Substitutions in a minibinder against a DnaD family protein

The surface covered by the binder lay mostly near the amino terminus of the target, a DnaD family protein from Mesoplasma lactucae. There a short helix and its flanking loops carried a cluster of largely nonpolar side chains, with charged helical residues from later in the chain alongside. The binder was a helical miniprotein of 85 residues. All structures and binding outcomes described here were predicted by computer, and none came from an experiment.

Target sequence: MCDNFYIRENGVIFNVLIELLHNGVINKETFLLQNYKKIGLNENQVIIILSVLKRCENNDKTYITPELFAPYMTIPLDAISDEIDDLVEKGLVKVTSKNLIFDGVYEAIAIKLEIEREQQEGEEFIAKLNANLQENISYEDLAYLKTLLATGYSREKILKTSKEGQVKTFKDLKNKILNKNAKKPSIIMYDWLND

Starting binder sequence: MEEKFEKLLELQEAIAKAKNPEELDDLKEEFRREFKKIVKSGQFGAFLKFLKKQIEKDPEFLEYLSDSTLDIMSDVVREVEEEER

Predicted complex (target, then binder):
Amino acid sequence: MCDNFYIRENGVIFNVLIELLHNGVINKETFLLQNYKKIGLNENQVIIILSVLKRCENNDKTYITPELFAPYMTIPLDAISDEIDDLVEKGLVKVTSKNLIFDGVYEAIAIKLEIEREQQEGEEFIAKLNANLQENISYEDLAYLKTLLATGYSREKILKTSKEGQVKTFKDLKNKILNKNAKKPSIIMYDWLND
Amino acid sequence: MEEKFEKLLELQEAIAKAKNPEELDDLKEEFRREFKKIVKSGQFGAFLKFLKKQIEKDPEFLEYLSDSTLDIMSDVVREVEEEER
């Protein structure tokens, strides 16, 4: 199956996090309650999703209709239907003949969490690198780093190198990285390092 | 035997409790190595079932399932898949 194929495009956390949710290691209800705002769900939509999850847990009927939710919600039946339509329009829910499928909700949350993690990791990486060097990296230095990372070079290796020897500036760091690669020749690494 | 799974749980707890950066880095590297063995031997699914049982017995253990250990697991799965390609 292609679940592992999504790791790169949907982020590393997405694949493992979805497996943890599917296997029940992470409680679906708690996870939803902690994260629903990140993808723009309102509380009525959360109640609908929780109601379906609870029925599945109790082996209740699989026939899910808006009328099922009306006794538990403060909004009228037509508003419940509108909330479900909104979820479908956003691609978060799929309606089958007898059921509501909410996998898209958890996938959307996982994507949002991955985006947030990548942004935070990028900011932390730059902050650590600036702290290790005696100067803040320039816009041009950032562009070089983005190119280096795109080839698969790890942030951890760059940070380790920034702490070695007499590395004080970004130029020192770049020269040290180039020197290490020259001692361990790699056809892939050689291509992008050659101007 | 579940001994290798218990080792991973001990490492997760130790990572959550680590007090200095050098200790934390060493623990993360050890967790990465041990988890990679589990993935390479096709035991990731079995480990998740074991982890679920542990959390059912001790719900506090869910707090040890940190973002950093989730990141390590995701990285390792990707690495093993790329190596086997």

Each variant was made from the current lead, the best design up to that point, and compared with it. The first lead was the starting design, which could not be placed on the target with confidence.

The first variant changed Met73 to Val in helix 5 of the binder, and it came out behind in the prediction. Neither design had a reliable placement, so contacts could not explain the result. Valine is shorter than methionine and less suited to a helix, and either property may have mattered. Met73 was kept.

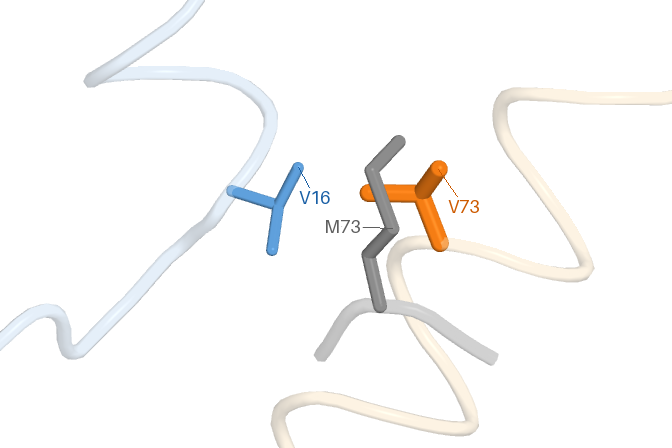
Met73 to Val beside target Val16, with the old side chain in gray, the new one in orange and the target in blue. The close-ups each come from a single predicted structure, whose polar contacts are dashed; the discussion ignores those that don't recur across predictions.

Asp71 to Gly, also in helix 5, gave a predicted gain. The binder now took up a definite position, in which Gly71 just grazed target Arg117. Glycine has no side chain to offer, so the benefit probably came from removing the bulk or charge of the aspartate and letting the helix settle against the target. This variant became the current lead.

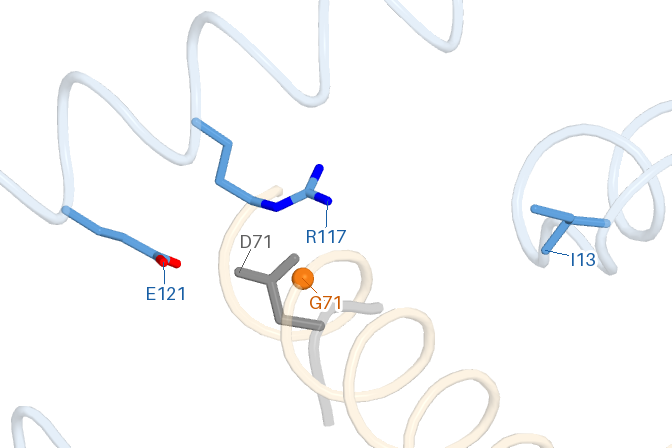
Asp71 to Gly, with target Ile13, Arg117 and Glu121.

Leu70 to Arg, one position earlier, was predicted to be tolerated, with no clear change. The leucine had only brushed target Leu20, whereas the arginine lay against target Leu20 and Ile26, presumably using the nonpolar stem of its side chain. Elsewhere, binder Arg78 gained a salt bridge to target Glu118, while binder Leu48 lost its contact with target Leu20. These changes may have cancelled out, and the substitution was not kept.

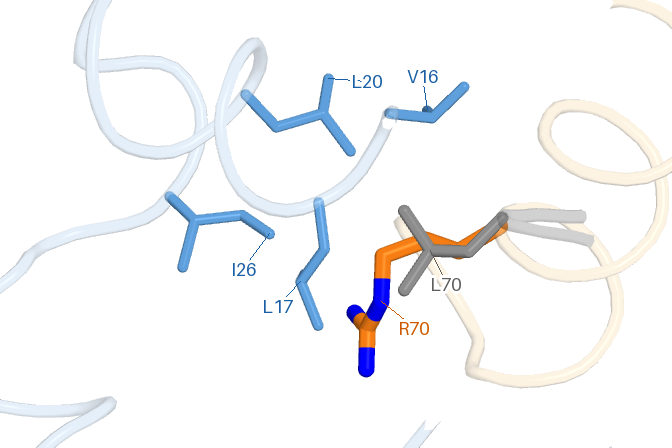
Leu70 to Arg, with target Val16, Leu17, Leu20 and Ile26.

For Val77 to Trp in helix 5, the predicted effect was neutral. Both side chains rested against target Phe14 and Val16, so the larger ring found no new partner. Binder Leu48 also parted from target Leu20, and binder Glu81 from target Phe14. The site apparently had room for extra bulk without rewarding it, and valine stayed.

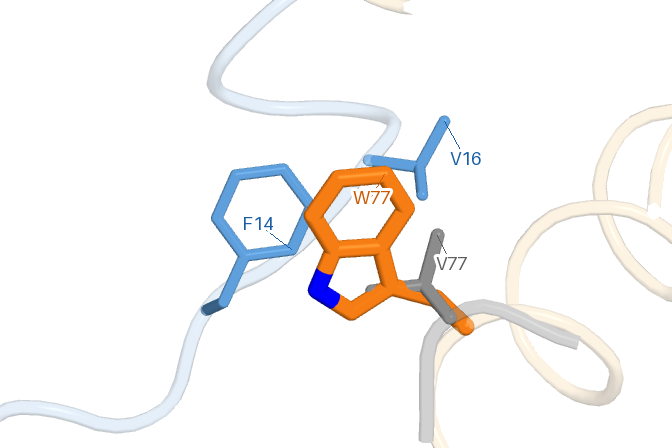
Val77 to Trp, with target Phe14 and Val16.

Asp25 to His, in helix 2 of the binder, was expected to hurt. The aspartate had formed a salt bridge with target Lys128, and with histidine the binder could no longer be positioned reliably. Histidine cannot supply a negative charge to pair with lysine, which suggested that this bridge had helped to orient the binder. Asp25 was retained.

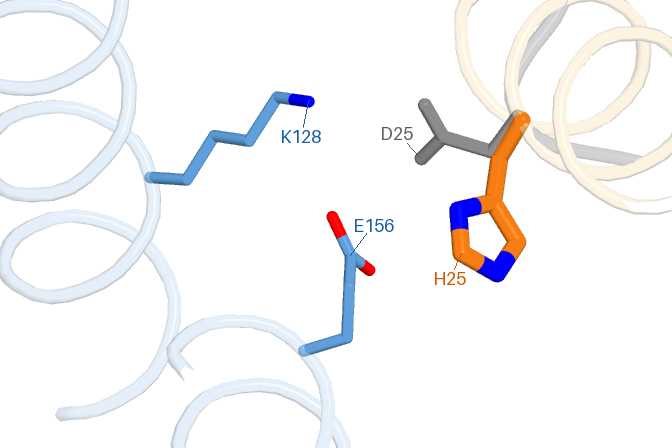
Asp25 to His, with the variant superimposed on the earlier design's pose, near target Lys128 and Glu156.

The next variant combined Arg32 to Gly in helix 2 with Glu79 to Leu and Glu83 to Gly in helix 5, and it came out level in the prediction. None of these positions made a persistent contact with the target before or after the change, which fitted the lack of effect. The current lead was unchanged.

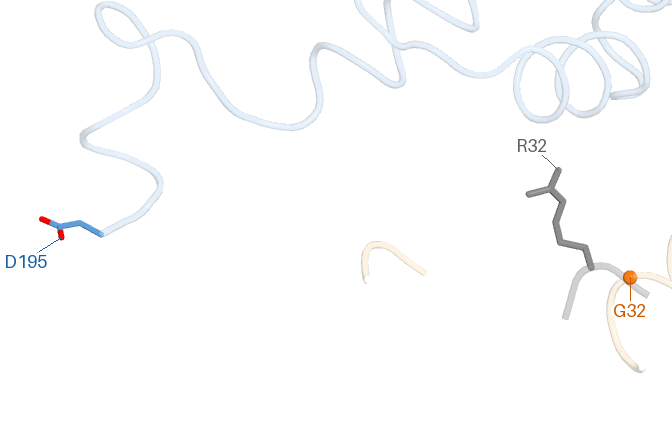
Arg32 to Gly, with target Asp195.

Ile55 to Val, in helix 3, was predicted to be advantageous. Both residues sat against target Val25, but the binder shifted on the target. Valine is isoleucine less one methylene group, so it may have preserved the hydrophobic contact while allowing a better overall fit, although the contacts alone did not establish this. Val55 joined Gly71 in the current lead.

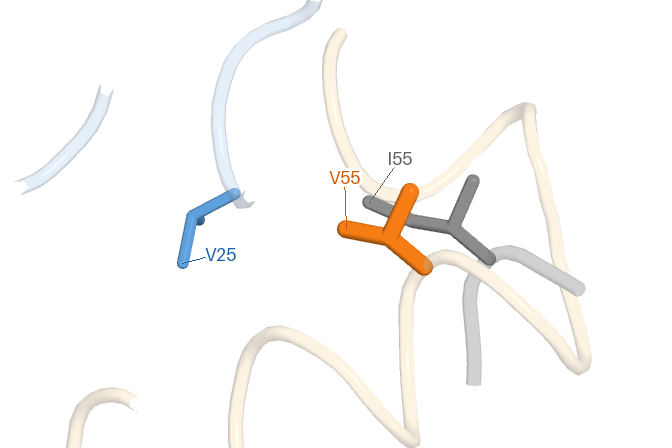
Ile55 to Val, with target Val25.

Gly71 to Asp restored the starting residue, and the predicted effect was negative. Where glycine had scarcely reached target Arg117, the aspartate pressed against it and formed a salt bridge, but also came close to the like charge of target Glu121. The binder moved, and its Val77 lost contact with target Val16. Binder Asp75 lost its own bridge to Arg117, though it also escaped the neighborhood of Glu121. The new salt bridge thus seemed merely to replace an existing one, at a cost in nonpolar packing. Gly71 stayed.

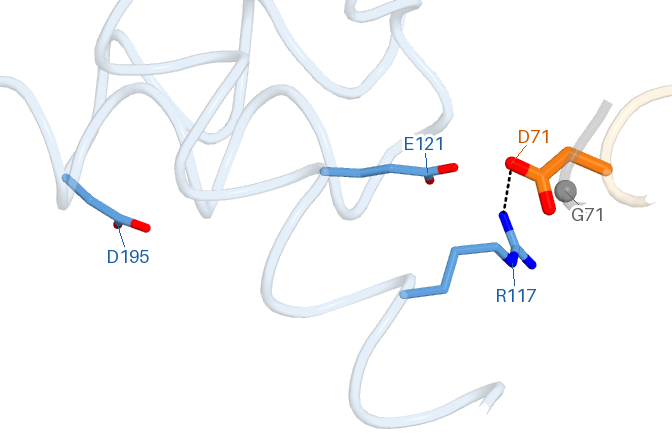
Gly71 to Asp, with target Arg117, Glu121 and Asp195.

Met73 to Phe brought a predicted loss. Methionine and phenylalanine each made contact with target Val16, but the binder sat differently with the ring in place. Since the smaller valine had also fallen behind, hydrophobicity alone appeared insufficient here. The flexible, unbranched methionine may have fitted in a way that neither replacement could, and it was kept.

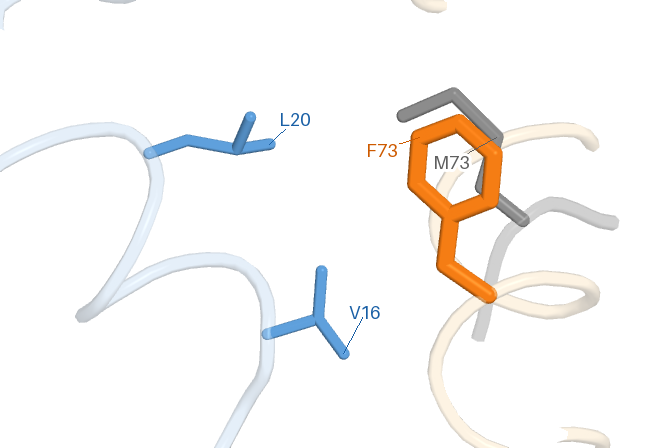
Met73 to Phe, with target Val16 and Leu20.

Arg32 to Glu reversed a charge in helix 2 and left the prediction about the same. The arginine had no lasting partner on the target. The glutamate lay near target Glu156, and binder Asp75 now lay near target Glu114. Such like-charge pairs carried no evident penalty, perhaps because solvent screened them. The substitution was not carried forward.

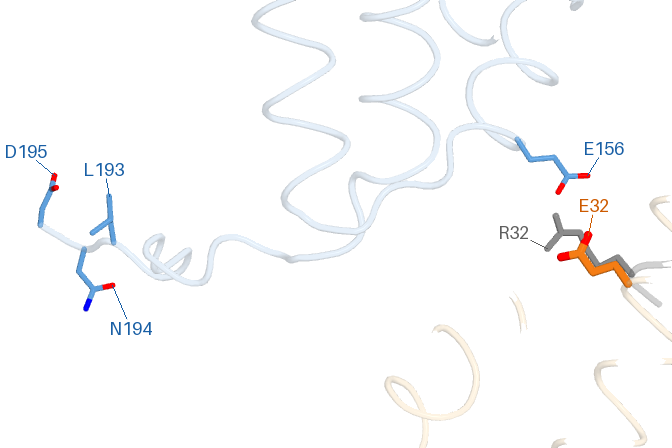
Arg32 to Glu, with target Glu156, Leu193, Asn194 and Asp195.

With Glu79 to Trp, in helix 5, the design came out ahead in the prediction. The glutamate had made no regular contact, whereas the tryptophan lay against target Gly152. A glycine leaves the backbone exposed, which can suit a flat aromatic ring. The binder also shifted, gaining salt bridges from its Arg32 to target Glu156 and from its Arg78 to target Glu118, so part of the benefit may have been indirect. Leucine, tried here earlier alongside other substitutions, had found no partner, hinting that size or shape mattered. Trp79 entered the current lead.

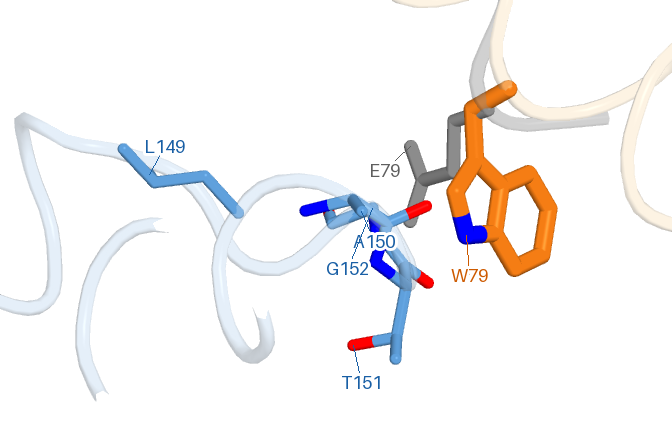
Glu79 to Trp, with the old binder superimposed on the new pose, beside target Leu149, Ala150, Thr151 and Gly152.

Glu29 to Ala in helix 2, Ser74 to Thr in helix 5 and Arg85 to Ser at the carboxyl terminus were together expected to help. Glu29 had hydrogen-bonded to target Ser154 while lying near the like charge of target Glu156, and alanine did neither. Ser74 had only skimmed target Val16 and Arg117, whereas threonine rested against target Phe14 and hydrogen-bonded to the backbone of Val16. Its methyl and hydroxyl groups plausibly suited a nonpolar patch with an accessible backbone. Position 85 had no steady partner in either form.

The binder shifted as well. Its Asp25 gained a salt bridge to target Lys128, its Leu70 met target Val16 and its Arg78 met target Ile13. In exchange, binder Leu48 left target Leu20 and Asn23, and binder Val55 left target Val25. No single substitution could be credited, and all three were carried forward.

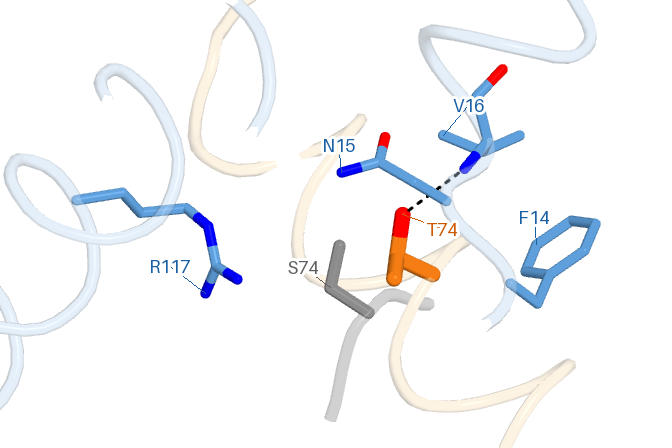
Ser74 to Thr, with target Phe14, Asn15, Val16 and Arg117.

Phe44 to Asn in helix 3, Leu62 to Glu in helix 4 and Arg78 to Glu in helix 5 were together predicted to be severely damaging. Phe44 had covered target Phe14, Val16 and Glu19, but the small, polar asparagine reached only Phe14. Leu62 had lightly touched target Val25 and Ile26, and glutamate kept only a glancing contact with Val25. Arg78 had lain along target Ile13 and Phe14, hydrogen-bonded to the Phe14 backbone and formed a salt bridge with target Glu114. Glutamate gave up all of this and put a negative charge near Glu114.

As the binder moved, its Leu51, Leu65 and Leu70 lost contact with target Val25, Ile26 and Val16, respectively. New contacts from binder Leu48 to target Phe14 and Glu19, and from binder Lys52 to the backbone of target Asn23, did not compensate. Lost packing and the reversed charge were both likely causes, but their shares could not be separated. The variant was discarded.

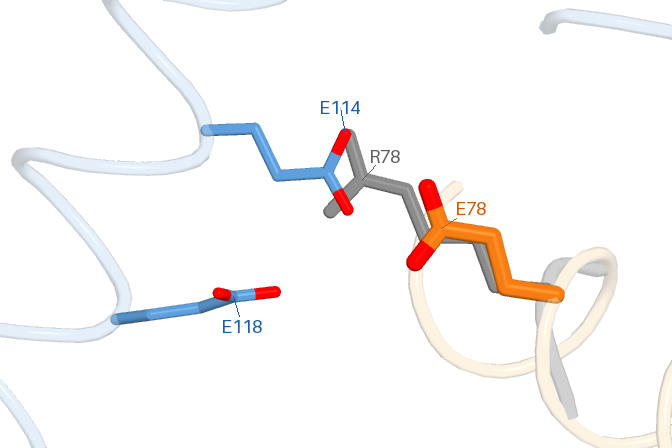
Arg78 to Glu, with the old binder superimposed on the new pose, near target Glu114 and Glu118.

The predicted effect of Lys52 to His, in helix 3, was negative. Lysine had made only faint contact with target Asn23, Gly24 and Val25, while histidine hydrogen-bonded to the Asn23 backbone and sat against Gly24. The binder shifted, bringing its Leu48, Val55 and Leu62 against target Asn23, Val25 and Ile26, respectively. However, binder Thr74 lost its hold on target Phe14 and the Val16 backbone, and binder Arg78 left target Ile13. A closer fit along helices 3 and 4 seemed to cost more valuable contacts along helix 5. Lys52 remained.

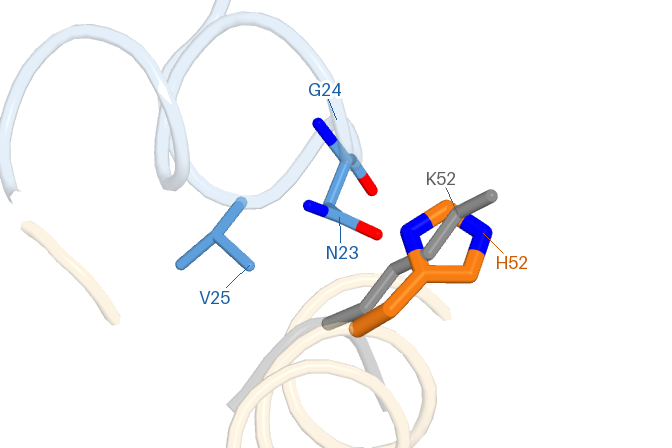
Lys52 to His, with target Asn23, Gly24 and Val25.

Leu62 to Ile, in helix 4, gave neither a predicted gain nor a loss. Isoleucine made fuller contact with target Val25 and Ile26 than leucine had, but binder Leu65 came away from Ile26. One hydrophobic contact had apparently been traded for another, and the current lead kept its leucine.

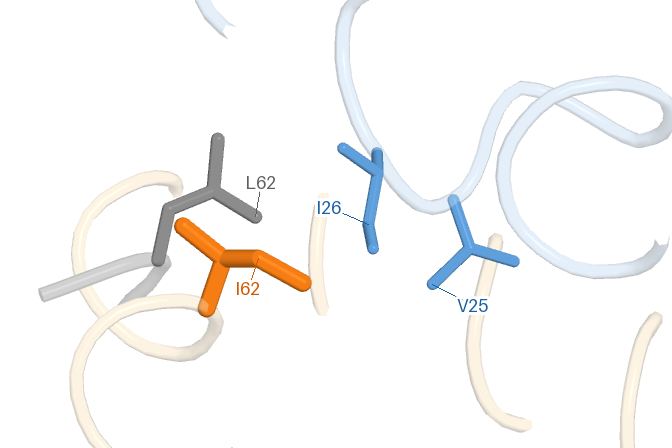
Leu62 to Ile, with target Val25 and Ile26.

Met1 to Gly at the amino terminus, Ser41 to Ala in helix 2 and Leu70 to Ile in helix 5 had a positive predicted effect in combination. Positions 1 and 41 made no sustained contact with the target in either design. Leu70 had rested on target Val16 alone, whereas isoleucine also reached target Leu17 and Leu20. Binder Asp75 gained a salt bridge to target Arg117, while binder Leu65 left target Ile26 and binder Thr74 left target Phe14. Broader nonpolar packing by Ile70 was a plausible explanation, although that substitution was never tested alone, and alanine may also have steadied helix 2. All three were kept.

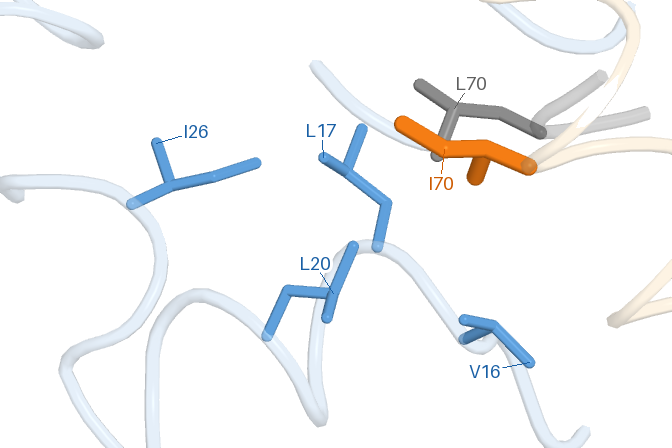
Leu70 to Ile, with target Val16, Leu17, Leu20 and Ile26.

This last variant was the best design overall. It came out far ahead of the start in the prediction, and its interface was modelled with confidence. It differed from the starting binder by Gly1, Ala29, Ala41, Val55, Ile70, Gly71, Thr74, Trp79 and Ser85.

Final binder sequence: GEEKFEKLLELQEAIAKAKNPEELDDLKAEFRREFKKIVKAGQFGAFLKFLKKQVEKDPEFLEYLSDSTIGIMTDVVRWVEEEES

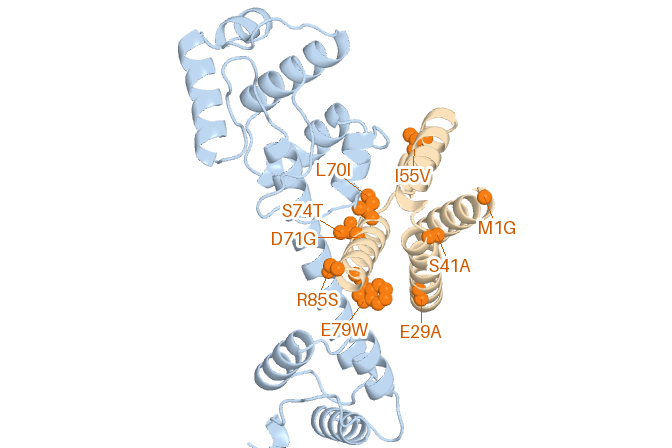
The whole final complex, with the target in pale blue, the binder in pale orange and the side chains that differ from the start as orange spheres.

Against this target, the predictions favored a binder that covered the nonpolar patch around target Phe14 and Val16, chiefly with helix 5. On the binder, this meant a branched aliphatic residue at 70, a flexible methionine at 73 and a hydrophobic residue at 77, where valine sufficed. Helix 3 added the aromatic Phe44, with Leu51 reaching target Val25. Binder Thr74 and Arg78 combined packing with hydrogen bonds to the target backbone. Around the patch, acidic binder residues at 25 and 75 paired with target Lys128 and Arg117, and binder Arg78 paired with target Glu114.

The predictions also favored glycine at binder position 71, valine at 55 and tryptophan at 79, although none was among the main contacts of the final model. They disfavored aspartate at 71, histidine at 25 or 52, valine or phenylalanine at 73 and, most strongly, the joint replacement of Phe44, Leu62 and Arg78 with polar or acidic residues. Added contacts were not enough for a predicted gain, particularly when they came at the expense of those between helix 5 and the nonpolar patch.